Client: The target is a SAM-dependent methyltransferase from Tissierellia: MISLRLNEICNLVDKNSIVADIGTDHGIIPMMLSKNCISKKIIATDISKNSLEKLEKKLILNDNITNIETRVSDGLDCLDEFEVDTIIISGMGGILIKEILERNLNIAKSANYLILSPNNSLDVLRKILYENNFFIEKEKDVFENQKYYQILKVKRGKDFYKNEYEYLYGKLLIKNKSENLKLFLENEIKKYESILEKINIESKDNERILELNGLIDEIRGILSEF

The starting nanobody, numbered sequentially along its chain, is: QVQLQESGGGLVQPGGSLRLSCAASGRAGSIDHASWFRQAPGKEREFVATAIFSVLFTFYADSVQGRFTVSRDNAKNTVYLQMNSLKPEDTAVYYCAIDLEGDSGSDFDYWGQGTQVTVSS

Folding the sequences together gives this model.
């Protein structure tokens, strides 16, 4: 219950909001939102009935929590348009989040905010958000359990991306000079340099080698502004 | 702890195909970076292929370019080496090495034990 990632997700939720937590698993986010008096109502969804039964047992033990409703659902299927203010999707791969949003785009757009924290494929997720006229208002990152995670607070609107790398690394994290992003990028340079050493190719004009050096130079350019 | 299990090796005739698998178990995470190496009897280990999936980068040794392909399945935490048009010169023990997405380390953290590929008529 003291996950940095989950705490940052909850911190982005507006007070007195009606929230849907998609793929709630064991209901940790709904419990945090209710116990901290953040949300007016929370709809906890999961495709797994077993996961929701575990949450329902916790609710019995916490009889002062009366604002959490459970629904078995695949993605957003159980929601109506304008039913919720905020949709939370976390702990899933970015491609799966993309598919969930695309399947019920009208429901996703009806919410005031999406709070998204993918386990991977951040560039895919940012691209689909951009293509569907979503605007990323805030970005956060955390380092937890030896992994870097990003969290996106998203609303309807037109966004702008200048460089392709902004889809992968996050233009707001770059602008705000996130310490976690800095450390992640420094680590990526070291990994790419190690790959170059192991390749140990005789021709410096190899197109693939030039491509990898280009990636390193790009990251160095980003880091020079930190 | 992460453990790697290579599989898919075996005996195949020249011109045949094999698909090697490198499955990661233990800690959950997406494989971002994977490399394949091989070692034939009496020879030094040599580089075969590498991929950085997050930036869509791949690189292949000249000897396998156009015949071998690296890919991944994130749902299974598995990296594959598809080997087509196999030649007797491809006979070796094949090793995989991986990094997980977002890991703090700078070198390959995890190596497999190897799987034998034999190409003979």
């Amino acid at each position: 219950m003291i996950s940095l990632r989950l705490n940052e997700i909850c911190n982005l939720v507006d007070k007195n909001s009606i929230v849907a937590d998609i793929g709630t698993d064991h209901g940790i986010i709904p419990m945090m939102l209710s116990k901290n008096c953040i949300s007016k109502k929370i709809i906890a969804t999961d495709i797994s009935k077993n996961s929701l039964e575990k949450l329902e047992k916790k609710l019995i033990l916490n009889d002062n929590i009366t604002n959490i409703e459970t629904r078995v659902s695949d993605g957003l299927d159980c929601l109506d348009e304008f039913e919720v203010d905020t949709i939370i999707i976390s702990g899933m791969g970015g491609i799966l989040i993309k598919e969930i949003l695309e399947r019920n785009l009208n429901i996703a757009k009806s919410a005031n905010y999406l709070i998204l924290s993918p386990n991977n494929s951040l560039d895919v997720l940012r691209k689909i958000l951009y293509e569907n006229n979503f605007f990323i208002e805030k970005e956060k990152d955390v380092f937890e359990n030896q992994k870097y995670y990003q969290i996106l607070k998203v609303k309807r609107g037109k966004d702008f991306y200048k460089n392709e790398y902004e889809y992968l690394y996050g233009k707001l994290l770059i602008k705000n000079k996130s310490e976690n992003l800095k450390l992640f990028l420094e680590n990526e340079i070291k990994k790419y340099e190690s790959i170059l050493e192991k390749i140990n190719i005789e021709s410096k004009d190899n197109e693939r080698i030039l491509e990898l050096n280009g990636l390193i130079d790009e990251i160095r350019g980003i880091l020079s502004e930190f | 702890q992460v453990q790697l299990q290579e599989s898919g090796g075996g005996l195949v005739q020249p011109g045949g195909s094999l698909r090697l698998s490198c499955a990661a178990s233990g800690r959950a995470g997406s494989i971002d970076h994977a490399s394949w190496f091989r070692q034939a009897p009496g020879k030094e280990r040599e580089f075969v292929a590498t991929a950085i999936f997050s930036v869509l980068f791949t690189f292949y040794a000249d000897s396998v370019q156009g015949r071998f392909t690296v890919s991944r399945d994130n749902a299974k935490n598995t990296v594959y080496l598809q080997m087509n048009s196999l030649k007797p010169e491809d006979t070796a023990v094949y090793y995989c090495a991986i990094d997980l997405e977002g890991d703090s380390g700078s070198d390959f953290d995890y190596w497999g034990q190897g799987t034998q590929v034999t190409v003979s008529s």

Consultant: All structures and binding changes here are computational predictions, unconfirmed by measurement.

Client: Does Thr50→Ser + Asp99→Ser + Leu100→Tyr + Ser104→Gln loosen the binder's hold on the target?

Consultant: Yes, the predicted hold is reduced. In the binder's CDR3, Gln104 hydrogen-bonds to target Tyr148, but gives up serine's packing on target Phe143. Tyr100 gains a backbone-mediated hydrogen bond with target Lys191, while binder positions 50 and 99 stay peripheral. Elsewhere, binder Ser30 loses its hydrogen bond to target Asn120. No single substitution can be blamed, and the starting design remains the parent.

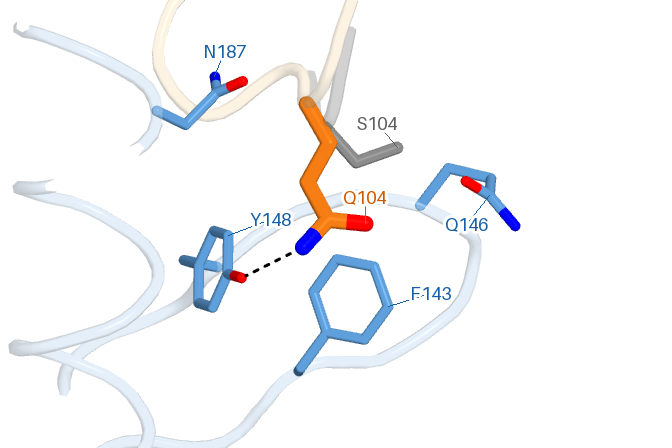
Ser104→Gln near target Phe143, Gln146, Tyr148 and Asn187, with the old side chain gray, the new one orange and target residues blue. Each close-up shows one of several predicted models, with close polar atoms joined by dashes; the discussion ignores those that don't recur across predictions.

Client: Is the Ser54→Asn + Phe57→Ile + Glu101→Tyr + Ser104→Asn variant worse at binding than the parent?

Consultant: Yes, it is predicted to be worse. In CDR2, Asn54 stays marginal, and Ile57 still lies against target Arg208, Glu211 and Leu212. Tyr101 adds packing on target Leu122, and Asn104 adds target Gln146 and Tyr148, though the hydrogen bond to target Asn187 goes. These contacts don't explain the decline, and none of the substitutions is kept.

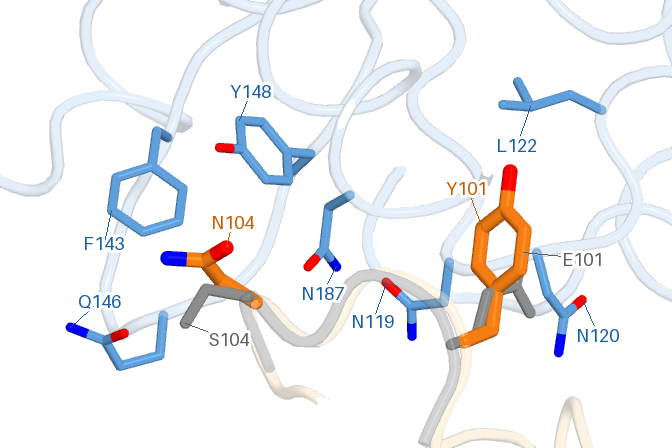
Glu101→Tyr + Ser104→Asn, with target Asn120, Leu122, Phe143, Gln146 and Tyr148.

Client: True or false: Val55→Arg would boost affinity.

Consultant: True, predicted affinity goes up. This CDR2 valine simply rests on target Leu215. Arginine keeps that contact and reaches further, hydrogen-bonding to target Tyr169 and forming a salt bridge with target Glu218. Its long hydrocarbon stem and positive tip seem well matched to a greasy patch with an acidic rim. Arg55 joins the parent.

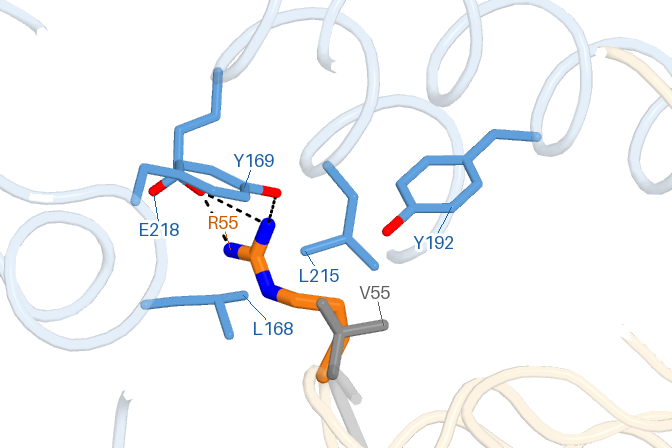
Val55→Arg, with target Tyr169, Leu215 and Glu218.

Client: Is Gly29→Lys + Asp32→Lys + Phe59→Gly + Gly105→Arg something I'd regret ordering, binding-wise?

Consultant: Probably; predicted binding gets far worse, and the variant has no reliable modelled position on the target. In the parent, Phe59 covers target Ile199 and Arg208, and Gly105's backbone hydrogen-bonds to target Lys191. Stripping away the ring, or putting a bulky positive group near that lysine, could each hurt. Removing Asp32's negative charge beside target Glu188 looks sensible, but its effect can't be separated from the rest. The parent stands.

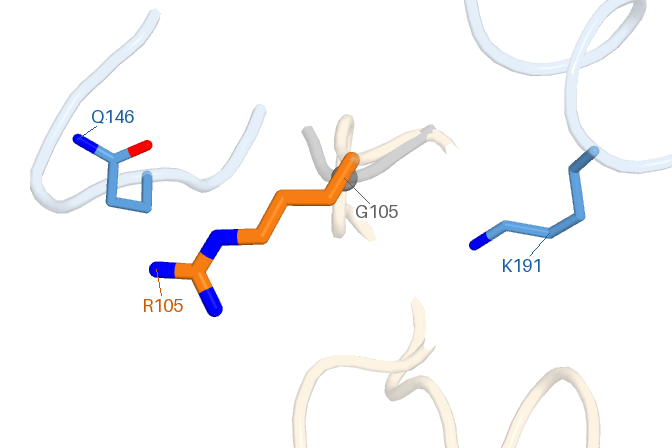
Gly105→Arg, with target Gln146 and Lys191.

Client: Does Glu101→Gln weaken the hold?

Consultant: No, the predicted hold is about the same. The glutamate touches target Asn120 and hydrogen-bonds to the backbone of target Ser121. Glutamine instead bonds to the backbone of target Tyr148 and leans on target Phe184, while other binder contacts rearrange. The exchange appears even, suggesting that the negative charge is dispensable. The parent keeps Glu101.

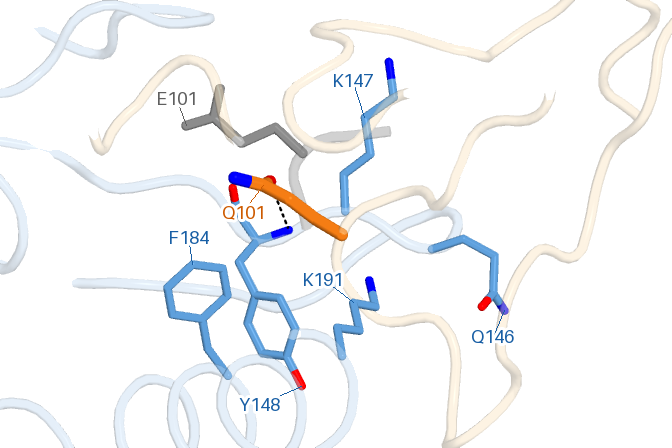
Glu101→Gln, with the old binder laid onto the new pose, near target Tyr148 and Phe184.

Client: Is the Ser104→Tyr variant a poorer binder than the parent?

Consultant: No, it is predicted to be roughly equivalent. Tyrosine loses serine's side-chain hydrogen bonding to target Gln146 but retains the backbone-to-backbone bond. It packs against target Tyr148 and Asn187 as well as Phe143, so added surface may offset the lost polar contacts. Serine stays.

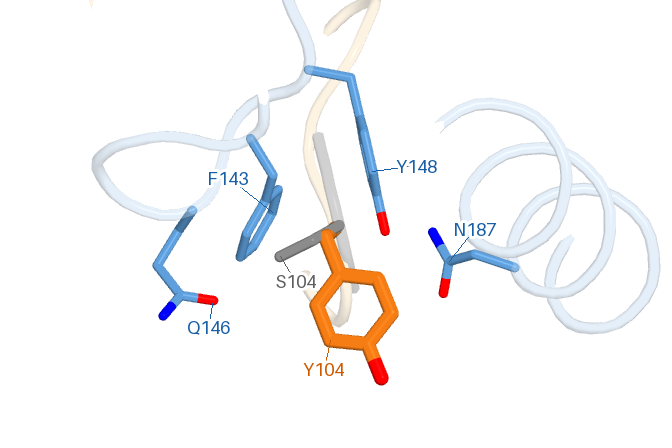
Ser104→Tyr, with target Phe143, Gln146, Tyr148 and Asn187.

Client: True or false: Phe57→Leu would raise affinity.

Consultant: False; predicted affinity goes down. The phenylalanine spans target Ile199, Arg208, Glu211 and Leu212, in a helical part of the site. Leucine reaches only Glu211. Being hydrophobic is apparently not enough here, and the ring's breadth probably matters. Phe57 is retained.

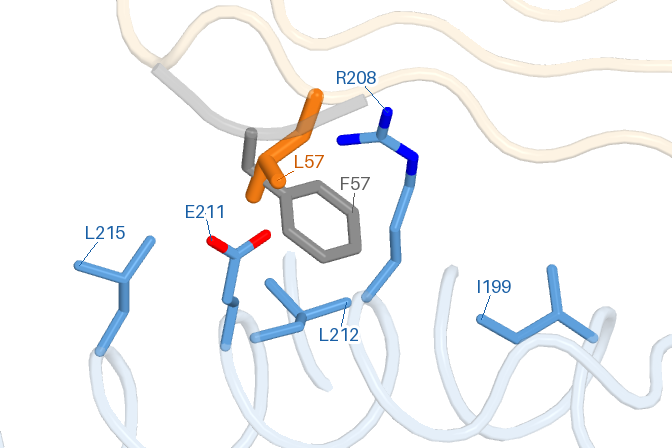
Phe57→Leu, with target Ile199, Arg208, Glu211 and Leu212.

Client: Would I regret ordering His33→Ile?

Consultant: No, predicted binding improves greatly. This CDR1 histidine sits against Ile195 on a target helix. Isoleucine keeps that contact and also packs on target Lys191. A branched, nonpolar side chain probably suits the neighbouring isoleucine and the lysine's hydrocarbon stem better than a polar ring, which is costly to pull out of water. Binder Phe47 and Phe59 also pick up packing on target Lys198 and Glu202, respectively. Ile33 is carried forward.

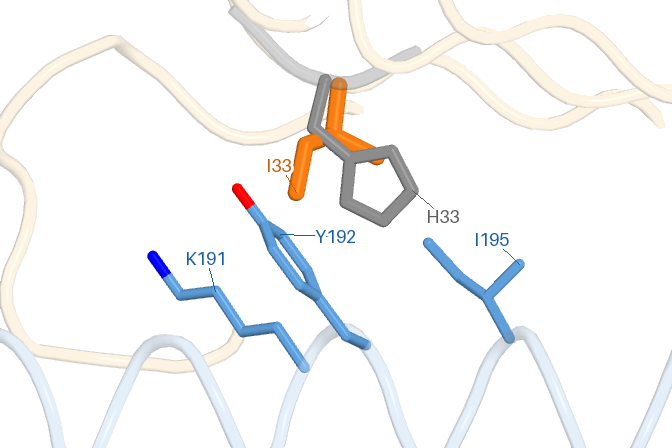
His33→Ile, with target Lys191, Tyr192 and Ile195.

Client: Does Asp103→His reduce how well the binder holds on?

Consultant: No, the modelled hold is essentially unaffected. Histidine preserves this position's backbone hydrogen bond to target Lys191, adds one to target Asn187 and rests against target Lys147. However, binder Arg27 loses its bond to the backbone of target Asn145, and binder Ser104 loses some contacts. The gains and losses seem to cancel, so the parent is unchanged.

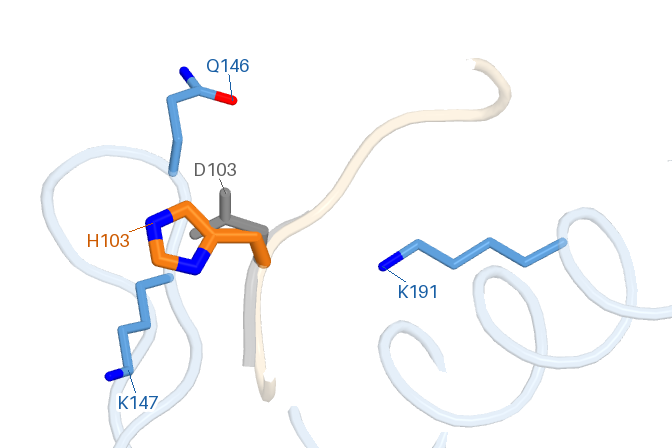
Asp103→His, with target Gln146, Lys147 and Lys191.

Client: Does the Arg27→Pro + Phe59→Lys + Glu101→Arg + Ser104→Leu variant bind worse than the parent?

Consultant: Yes, it is predicted to be worse. Pro27 has no lasting contact with the target, whereas arginine bonded to its Asn145. Lys59 still reaches target Ile199 and Arg208, but places a positive charge near that arginine. Arg101 leaves target Asn120 and Ser121 for Phe184, and Leu104 loses all hydrogen bonding to target Gln146. The lost polar contacts plausibly contribute, though each substitution's share is unknown. None is kept.

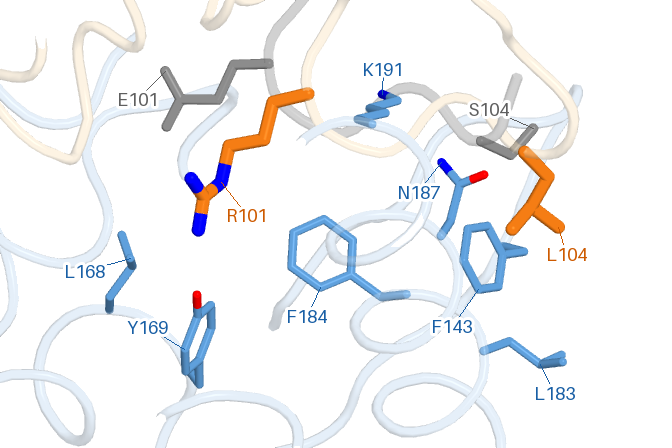
Ser104→Leu + Glu101→Arg, with target Phe143, Leu183, Phe184 and Asn187.

Client: True or false: Ser54→Thr would improve affinity.

Consultant: False; predicted affinity stays about level. Serine only grazes target Tyr192, and threonine only brushes target Asp123 and Leu168. At this fringe of the interface, an extra methyl group seems to have little to grip. The parent keeps Ser54.

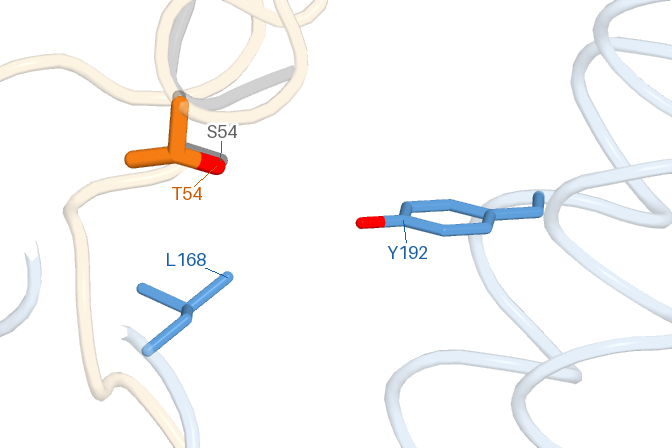
Ser54→Thr, with target Leu168 and Tyr192.

Client: Is Leu56→Tyr + Asp103→His + Ser104→Val + Ser106→Gly an order I'd regret?

Consultant: No, it improves predicted binding. Leu56 hardly meets the target, whereas tyrosine's longer, hydroxyl-tipped side chain hydrogen-bonds to target Asp123. His103 lies against target Gln146 and Lys147. Val104 gives up serine's side-chain hydrogen bonds but keeps the packing on target Phe143 and Tyr148 and the backbone pairing with Gln146. Gly106 only skims target Lys191.

The Tyr56 bond is a plausible contributor, and His103 made little difference alone, but the credit belongs to the combination. The whole set enters the parent.

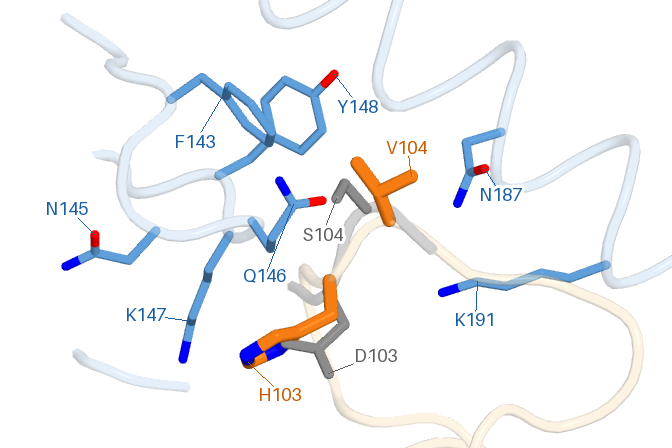
Ser104→Val + Asp103→His, with target Phe143, Gln146, Lys147 and Tyr148.

Client: Does Phe57→Gln loosen the hold?

Consultant: Yes, the predicted hold is reduced. Glutamine loses the ring's packing on target Ile199, Arg208, Glu211 and Leu212, and is left just brushing target Glu211 and Leu215. A new salt bridge between binder Asp107 and target Lys198 doesn't make up the difference. As with leucine, the likely problem is leaving this surface uncovered. Phe57 stays.

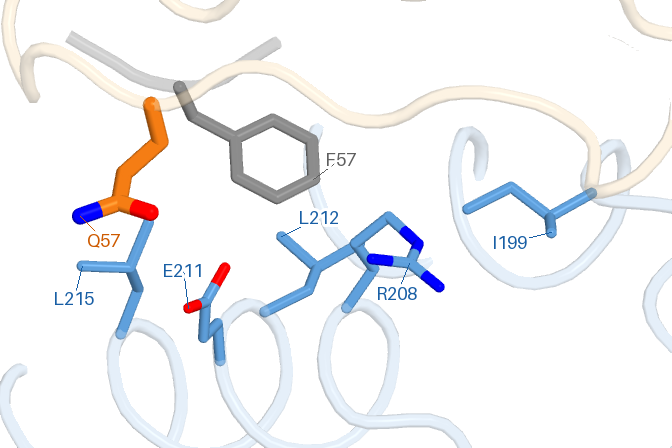
Phe57→Gln, with target Ile199, Arg208, Glu211, Leu212 and Leu215.

Client: Is the Arg55→Phe variant worse at binding than the parent?

Consultant: Yes, it is predicted to be worse. Phenylalanine packs on target Leu168, Tyr192 and Leu215 just as arginine does, but can form neither the hydrogen bond to target Tyr169 nor the salt bridge with target Glu218. Binder Tyr56 also loses its bond to target Asp123. Together with the valine comparison, this suggests that arginine's charged tip supplies something packing alone cannot. Arg55 is retained.

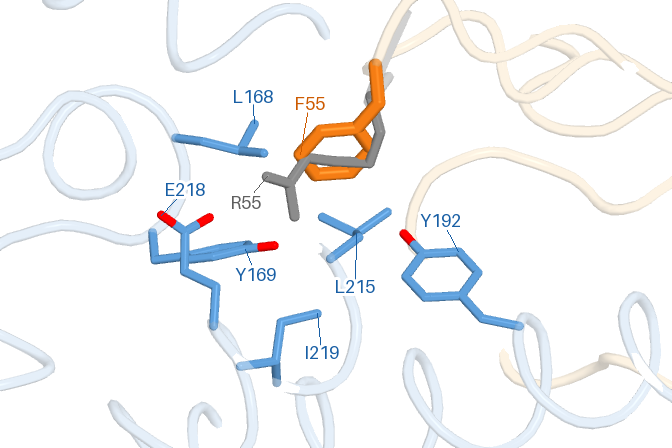
Arg55→Phe, with target Leu168, Tyr169, Tyr192, Leu215 and Glu218.

Client: Which design comes out best overall?

Consultant: The one carrying His33→Ile + Val55→Arg + Leu56→Tyr + Asp103→His + Ser104→Val + Ser106→Gly. It has a confidently modelled interface and is predicted to bind far better than the starting design.

Its sequence is: QVQLQESGGGLVQPGGSLRLSCAASGRAGSIDIASWFRQAPGKEREFVATAIFSRYFTFYADSVQGRFTVSRDNAKNTVYLQMNSLKPEDTAVYYCAIDLEGHVGGDFDYWGQGTQVTVSS

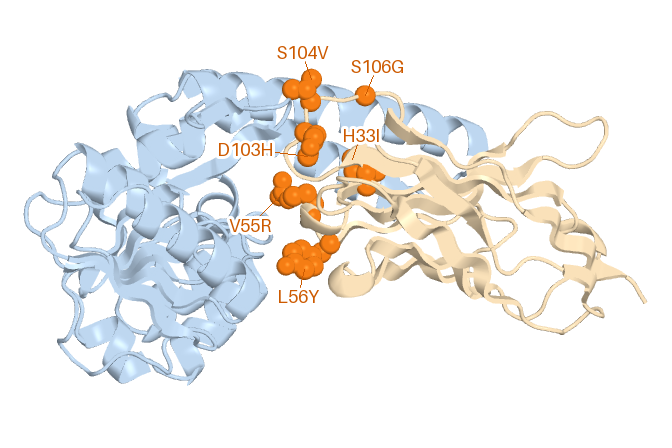
The whole final complex, with the target pale blue, the binder pale orange and side chains that differ from the start as orange spheres.

Client: What does this target want from a binder?

Consultant: The predictions favor nonpolar coverage of its helices, with polar partners at the edges. The clearest preferences are isoleucine at binder position 33 against target Lys191 and Ile195, arginine at 55 reaching target Tyr169 and Glu218, and phenylalanine at 57 across target Ile199, Arg208, Glu211 and Leu212.

Binder Phe47, Ile52 and Phe59 extend that coverage, and Tyr56 offers a hydrogen bond to target Asp123, though none was changed alone. CDR3 pairs its backbone with target Gln146 and Tyr148, and its side chains seem more forgiving: individual substitutions at binder positions 101, 103 and 104 leave predicted binding about level.

The predictions argue against shrinking Phe57 or making it polar, and against a purely hydrophobic residue at 55. More tentatively, they discourage replacing Phe59 or adding several positive charges at once, since those changes appear only in combinations.